The target is flavodoxin from Oscillospiraceae.

Target sequence: MSDILCVYYSRTGRTEKAMGEIARALDAELVKIEDGQDRSKLRGYLRSGMEAMSKKLCPIAPLQTERPLQDYRLVIIGTPAWAGRCASPVKSFLAQNAESLPLVSCVVTRSGADRCDDVLAHMATFLKRMRLTDVSLRPDDAGYEFWRDKFIQDTKNALGL

Starting minibinder sequence: FSIDEFSDEEVTRDLLEFKRFLNENIPDDEEWDKHRQNVLRYFEENGASEEKLEILERVLGSR

Structure prediction before any mutation:
């Protein structure tokens, strides 16, 4: 039974790839947030943007984790960025589970040069405790593996692993 | 995906809905323009034809 949980949302698979790699390196449980929406194609892209900018929380399916969230030593939360905001399903997960979350680390995936510090800051507003570690990853960047591996090592170090 | 899969009417309709949302929720002109540029760049990078890019620029060219 894993002590670390990776929870993520991914529209196009980029966040899923990054979170899968991190989960394997940390021997973590990996769980995807599902919202039941087809977010492909034009309408899905634009809807994802509108919802990321909205204060309204989208519905998400109950997560099926092996343990209650409070029983994990660390929960790592992965999100793509949409123009400086986290994905709406991640926002809903954070809002619904703020009281149950243990230590938290955050992973943001981005396509552009913007490091998305605003995304990380916004995610922090849902949390009761300071995040353990954070990273902003650009999967298409030559430096991607360096920053991914640094996040993994920093997280291991912080946990005494 | 390619926006060229969609008719000009579908693209225009969906962009107008998106623009209305931006106007209602993003009062700052600089931030509004950032979102406009982000959408244009996304579709340009994903192979939009010149015809479709013209629609994007026409609909999103002003608030």
């Amino acid at each position: 039974m894993s002590d670390i949980l990776c929870v993520y949302y991914s529209r196009t698979g980029r966040t899923e790839k990054a979170m899968g790699e991190i989960a394997r390196a940390l021997d973590a449980e990996l769980v995807k947030i599902e919202d039941g929406q087809d977010r492909s194609k034009l309408r899905g892209y634009l809807r994802s943007g509108m919802e990321a900018m909205s204060k309204k929380l989208c519905p998400i399916a109950p997560l099926q984790t092996e343990r209650p969230l409070q029983d994990y030593r660390l929960v790592i939360i992965g999100t793509p960025a949409w123009a400086g905001r986290c994905a709406s399903p991640v926002k809903s997960f954070l809002a619904q589970n703020a009281e149950s979350l243990p230590l938290v680390s955050c992973v943001v995936t981005r396509s552009g040069a913007d490091r998305c510090d605003d995304v990380l800051a916004h995610m922090a507003t849902f949390l009761k405790r300071m995040r353990l570690t954070d990273v902003s990853l650009r999967p298409d960047d030559a430096g991607y593996e360096f920053w991914r591996d640094k996040f993994i090592q920093d997280t291991k170090n912080a946990l005494g692993l | 995906f390619s926006i060229d899969e969609f008719s000009d009417e579908e693209v225009t309709r969906d962009l107008l809905e998106f623009k209305r949302f931006l106007n209602e929720n993003i009062p700052d002109d600089e931030e509004w323009d950032k979102h406009r540029q982000n959408v244009l760049r996304y579709f340009e990078e994903n192979g939009a034809s010149e015809e479709k890019l013209e629609i994007l620029e026409r609909v999103l060219g002003s608030r």

All structures and outcomes here are computed rather than measured, with binding predicted from how a model rates the interface.

## Round 1: Val11, Asp14 and His35

The binder mutations Val11Trp, Asp14Tyr and His35Leu together underperform the starting design in silico. Neither design can be placed reliably on the target, so contacts cannot explain the difference. The start remains the reference, the best design so far, on which the next mutations are made.

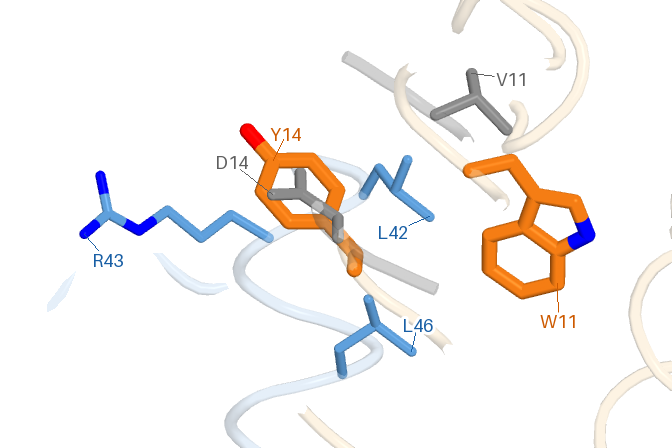
Asp14Tyr and Val11Trp near target Leu42, Arg43 and Leu46, with old side chains gray, new ones orange and target residues blue. Throughout, dashed lines are the polar contacts of just the one model drawn; some don't hold up in repeat predictions, and the text doesn't count them.

## Round 2: Asn38

Asn38Asp is predicted to be helpful and is carried forward. The binder now takes a defined position, with Asp38, in its second helix, grazing target Tyr45. So light a contact does not explain why a carboxylate does better than an amide.

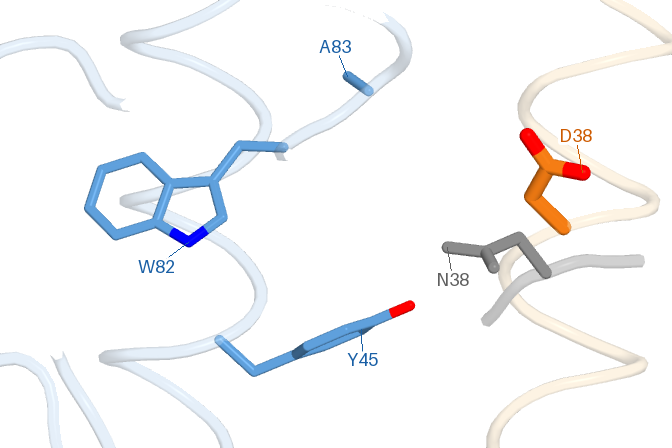
Asn38Asp with target Tyr45, Trp82 and Ala83.

## Round 3: Phe18

Phe18Glu is expected to reduce affinity greatly and is discarded. In the reference, this first-helix ring rests against target Leu46, Met50 and Met53, whereas the variant has no reliable placement. A charged carboxylate is probably costly to bury in that nonpolar patch.

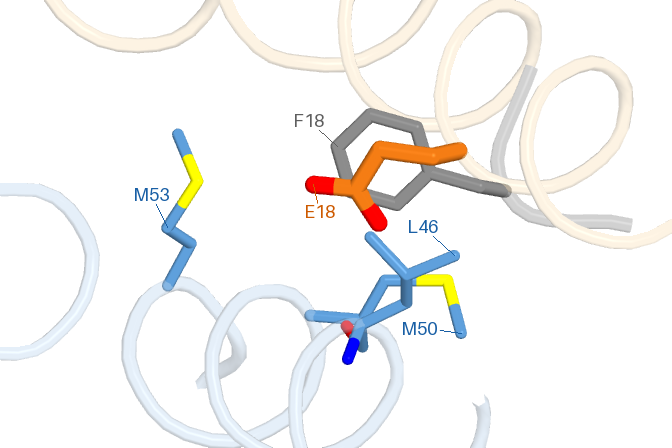
Phe18Glu with target Leu46, Met50 and Met53.

## Round 4: Phe1, Leu15 and Tyr42

The combination of Phe1Glu, Leu15Trp and Tyr42Met is far inferior by the score. Beforehand, Phe1 lies against target Lys41, Leu42 and Tyr45, Leu15 skims target Leu46, and Tyr42 meets target Tyr45. The variant's position is uncertain, perhaps through lost aromatic packing or crowding by tryptophan.

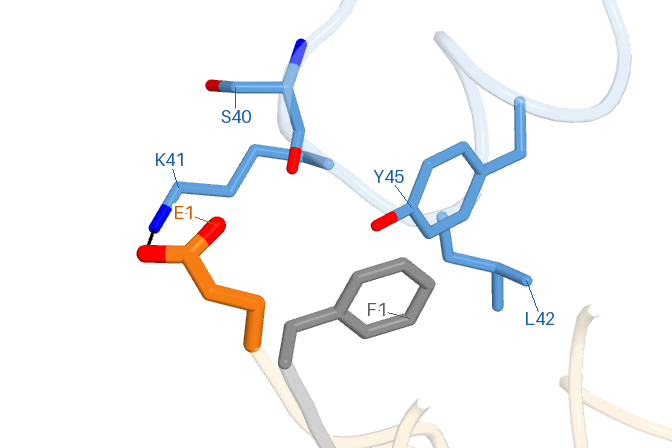
Phe1Glu with target Ser40, Lys41, Leu42 and Tyr45.

## Round 5: Glu5 and Val11

Glu5Asp with Val11Phe is predicted to be very harmful. In the reference, the loop residue Glu5 only brushes target Lys41, while Val11 sits against target Leu42. No clear binding mode survives. Phenylalanine may be too large for the valine's space, although the shortened acid could also contribute.

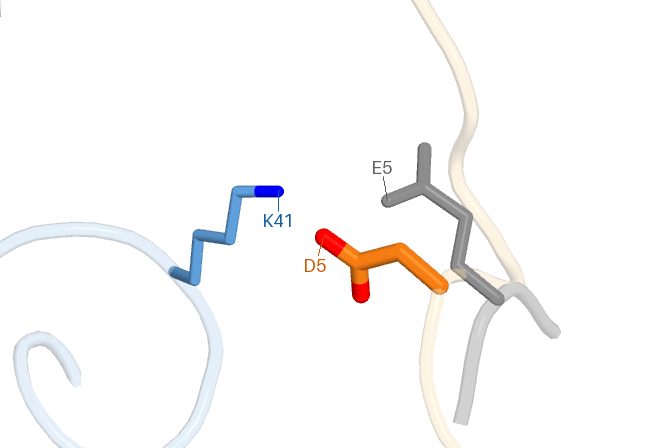
Glu5Asp beside target Lys41, with the variant overlaid on the reference pose.

## Round 6: His35, Val39 and Tyr42

A variant carrying His35Val, Val39Tyr and Tyr42Leu underperforms badly in silico. Along the reference's second helix, His35 contacts target Met53 and Ala83, and target Tyr45 is met by Tyr42 and, faintly, Val39. Redistributing bulk along this face may spoil the fit, since the model no longer settles on an arrangement.

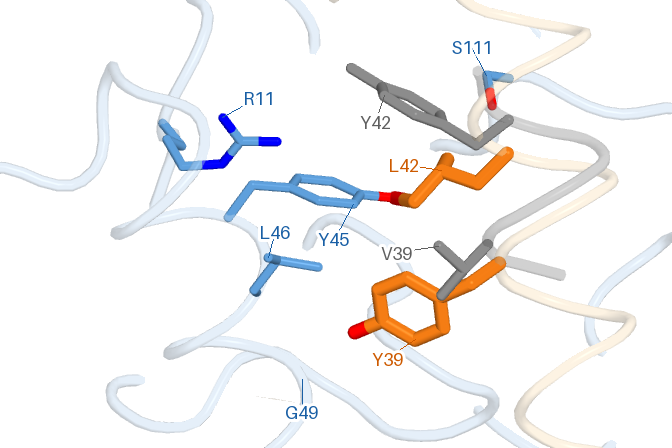
Val39Tyr and Tyr42Leu with target Arg11, Tyr45, Leu46, Gly49 and Ser111.

## Round 7: Phe1 and Glu31

Phe1Gly and Glu31Gln are expected to reduce affinity, leaving the reference unchanged. Glycine keeps none of the ring's packing with target Lys41, Leu42 and Tyr45, while binder position 31 trades a marginal contact with target Arg85 for one with Asp118. Either the missing ring or the missing charge could be responsible.

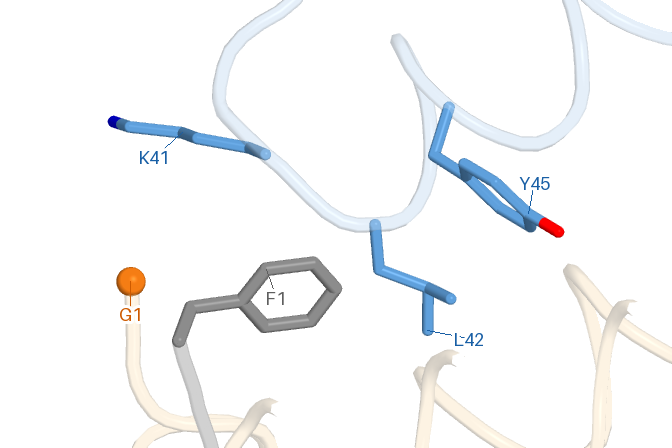
Phe1Gly with target Lys41, Leu42 and Tyr45.

## Round 8: Phe1, Asp14 and Phe18

By the score, the set of Phe1Leu, Asp14Ser and Phe18Tyr is greatly inferior. Both phenylalanines pack against the target in the reference, and Asp14 touches target Leu42 while forming a salt bridge with Arg43. The variant cannot be positioned dependably. Serine's inability to keep that bridge is one plausible cause.

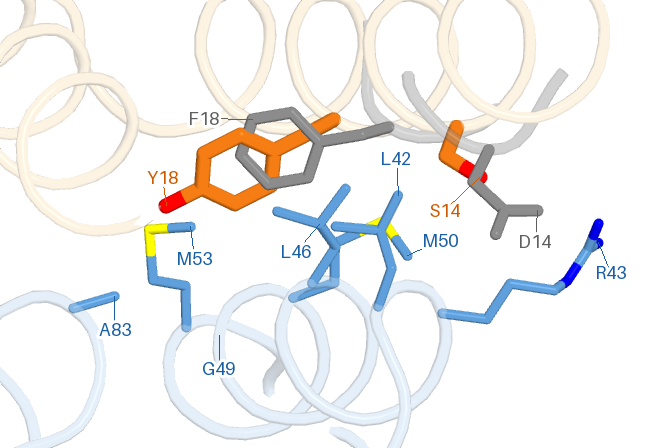
Phe18Tyr and Asp14Ser with target Leu42, Arg43, Leu46, Gly49, Met50, Met53 and Ala83.

## Round 9: Phe18 and His35

Phe18Tyr paired with His35Gln outperforms the reference in silico, and both are retained. Tyr18 preserves the ring's contacts with target Leu46, Met50 and Met53. Gln35, like histidine, lies against target Met53 and Ala83, but adds a hydrogen bond to the Ala83 backbone. Binder Glu31 also gains a salt bridge with target Arg85. The benefit may come from adding polar bonds while keeping the packing.

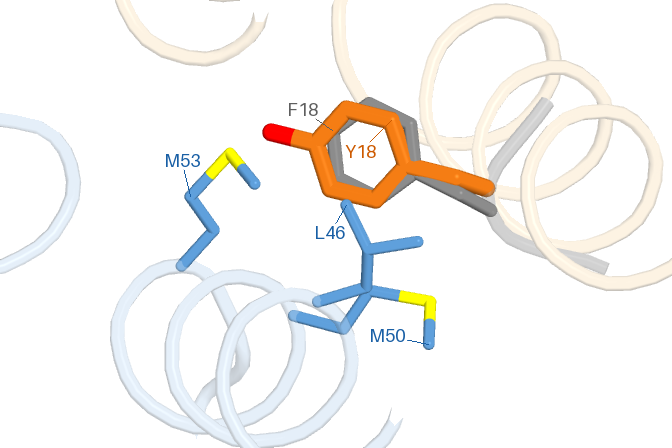
Phe18Tyr with target Leu46, Met50 and Met53.

## Round 10: Phe1, Asp14 and Phe21

Together, Phe1Gln, Asp14Leu and Phe21Tyr are predicted to be severely harmful. In the new reference, Phe1 contacts target Lys41, Asp14 pairs with target Arg43, and Phe21 covers target Met50 and Met53. The variant lacks a trustworthy placement, possibly because the arginine loses its acidic partner.

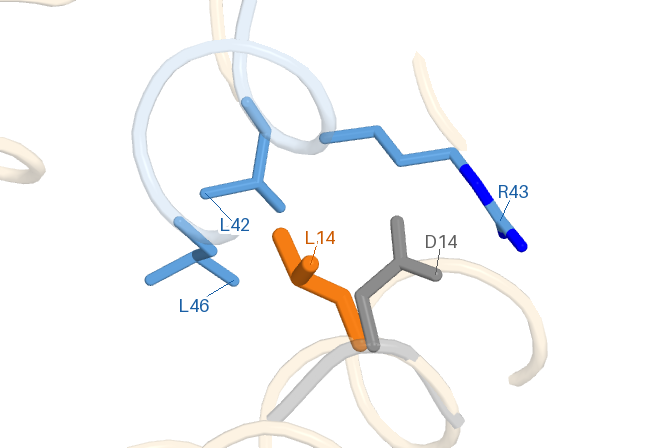
Asp14Leu overlaid on the reference pose, with target Leu42, Arg43 and Leu46.

## Round 11: Leu15, Val39 and Tyr42

A large reduction in affinity is expected from Leu15Thr, Val39Phe and Tyr42Trp. Before mutation, Val39 and, marginally, Leu15 touch target Leu46. Binder Tyr42 nestles against target Leu42 and Tyr45 and hydrogen bonds to the Lys41 backbone. The modelled complex becomes ill defined, which suggests that larger rings may not fit here.

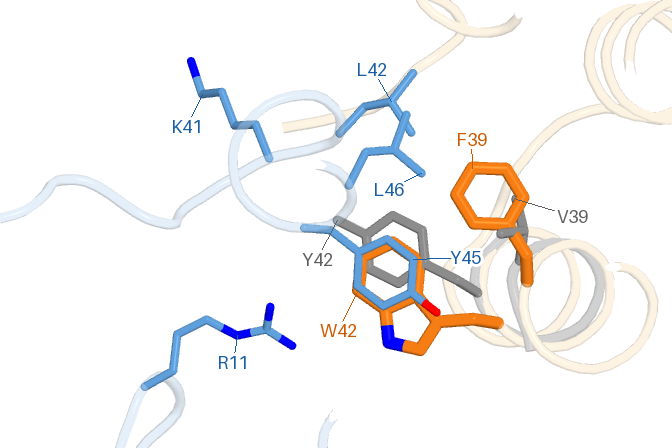
Tyr42Trp and Val39Phe overlaid on the reference pose, with target Arg11, Lys41, Leu42, Tyr45 and Leu46.

## Round 12: Glu17 and Phe21

Glu17Asp with Phe21Tyr underperforms in silico. Glu17 forms a salt bridge with target Arg47 and leans on Met50, but Asp17 holds no lasting contact. Tyr21 keeps the packing against target Met50 and Met53 and adds a hydrogen bond to the Met50 backbone. That gain may be outweighed by the acid's shorter reach and by binder Val39 parting from target Leu46.

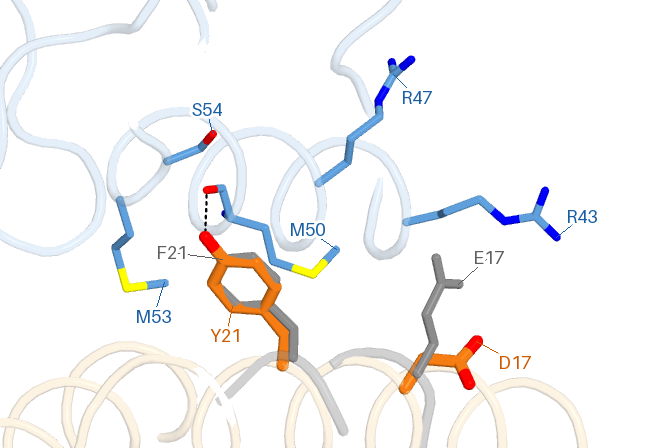
Phe21Tyr and Glu17Asp with target Arg43, Arg47, Met50, Met53 and Ser54.

## Round 13: Leu22 and Glu45

Leu22Met and Glu45Gln give a design that is much inferior by the score. In the reference, Leu22 abuts target Met53 and Glu45 just reaches target Ser111. These contacts do not readily explain why such conservative mutations leave the binding mode unresolved.

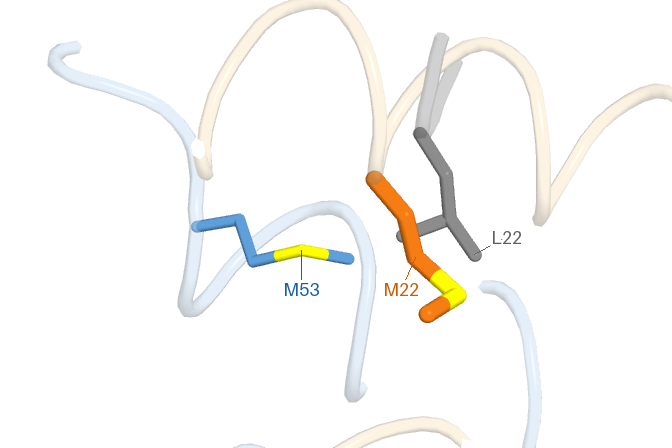
Leu22Met with target Met53.

## Round 14: Asp14

Asp14Leu alone is predicted to be highly harmful. It removes the salt bridge with target Arg43, and the binder no longer docks convincingly. This isolated change suggests that the present reference depends on a negative charge near that arginine.

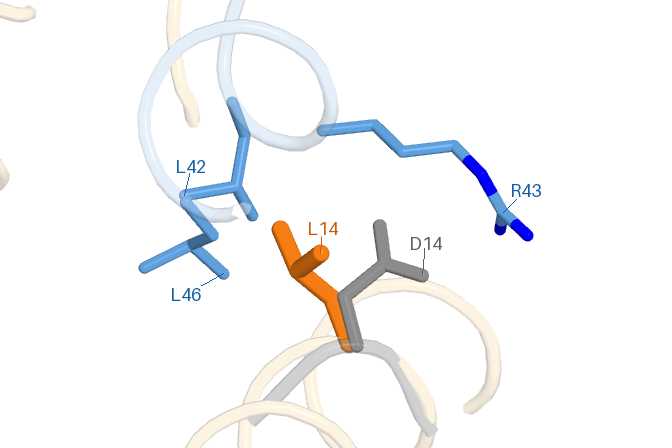
Asp14Leu near target Leu42, Arg43 and Leu46, with the variant superposed on the reference pose.

## Round 15: Phe6 and Phe21

Phe6Glu and Phe21Tyr are expected to enhance affinity, and both enter the reference. Position 6, in the binder's opening loop, exchanges packing against target Lys41 for a hydrogen bond to the Leu42 backbone. Tyr21 again keeps its contacts with target Met50 and Met53 and bonds to the Met50 backbone. Both new bonds may help, but neither mutation is tested alone.

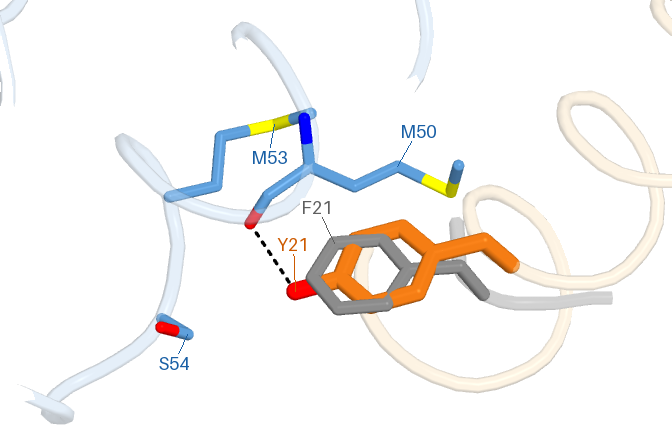
Phe21Tyr with target Met50, Met53 and Ser54.

## Round 16: Phe1, Asp14 and Asn25

With Phe1Gln, Asp14Leu and Asn25Tyr, the design is superior by the score and becomes the reference. Gln1 still contacts target Lys41, and Tyr25 reaches target Met53 and Ser54, where asparagine made no persistent contact. Leu14 gives up its predecessor's salt bridge and lies against target Leu42 and Arg43, while binder Glu6 and Glu10 now pair with that arginine. Binder Leu15 also settles onto target Leu46. Lost are the hydrogen bond from Tyr21 and the packing of Lys34 and Gln35 with target Arg115 and Met53, respectively.

This design differs from the round 10 variant only by Phe6Glu and Asn25Tyr. Leu14 plausibly becomes acceptable because other acids take over the pairing with target Arg43, though the added ring may also compensate.

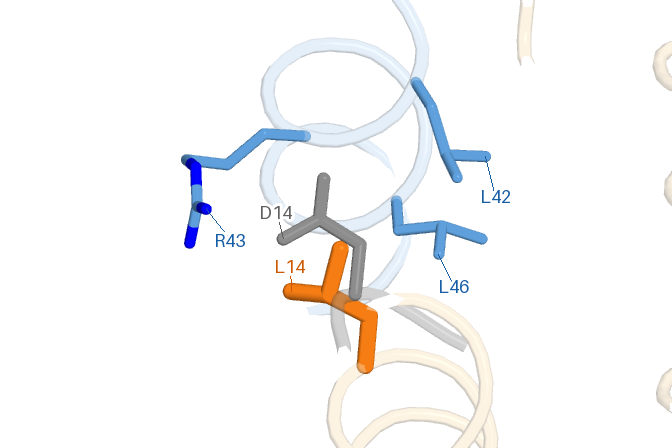
Asp14Leu with target Leu42, Arg43 and Leu46.

## Round 17: Glu17, Tyr21 and Phe43

Glu17Leu, Tyr21Leu and Phe43Met underperform by a wide margin in silico and are not kept. Position 17 loosens its contact with target Met50, and Leu21 retains target Met50 but loses Met53. Met43 meets target Leu42, as phenylalanine did. Although binder Val39 regains target Leu46, Glu6 loses its bridge to target Arg43 and binder Arg41 leaves target Ser111. Thinner coverage of the target's methionines probably contributes.

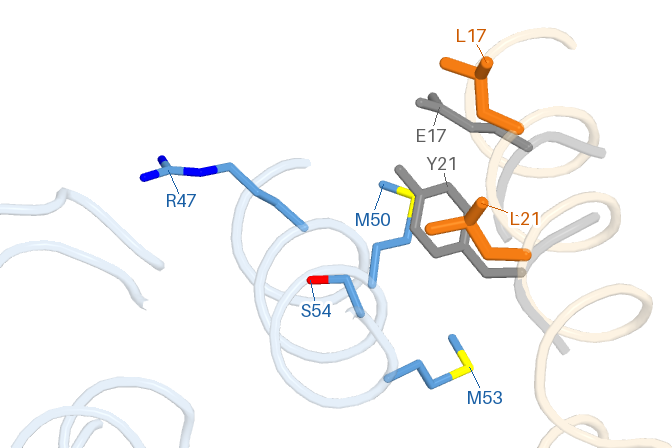
Tyr21Leu and Glu17Leu with target Arg47, Met50, Met53 and Ser54.

## The resulting design

The best design comes from round 16. It far outperforms the start in silico and has a confidently modelled interface, carrying Phe1Gln, Phe6Glu, Asp14Leu, Phe18Tyr, Phe21Tyr, Asn25Tyr, His35Gln and Asn38Asp.

Final sequence: QSIDEESDEEVTRLLLEYKRYLNEYIPDDEEWDKQRQDVLRYFEENGASEEKLEILERVLGSR

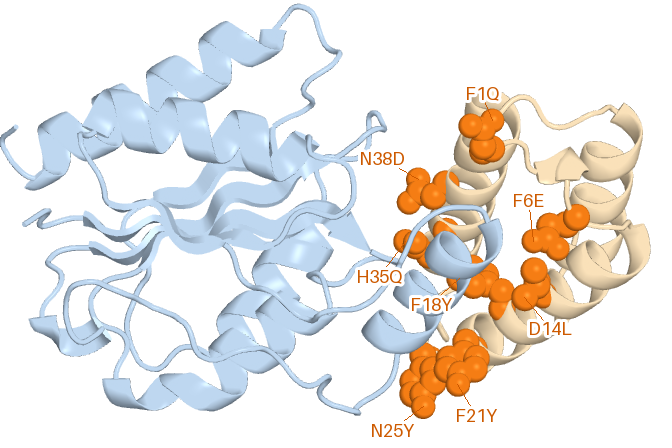
The final complex, with the target pale blue, the binder pale orange and side chains that differ from the start as orange spheres.

The predictions favor a binder that covers the target's nonpolar helical face. Aromatic side chains at binder positions 18, 21 and 25, with Leu22, lie over target Leu46, Met50 and Met53. Binder Val11, Leu14, Tyr42 and Phe43 surround target Leu42, and Tyr42 also hydrogen bonds to the target backbone.

Around this core, the preferred design has Gln35 against target Ala83, Asp38 beside target Tyr45, and acids facing the target's basic residues: Glu5 at Lys41, and Glu6 and Glu10 at Arg43. The predictions argue against an acid at binder position 18 and against leaving target Arg43 without an acidic partner. More tentatively, since these mutations come in combinations, they disfavor large rings at binder positions 11 and 39, a shorter side chain at 17, loss of the ring at 21 and replacement of Tyr42.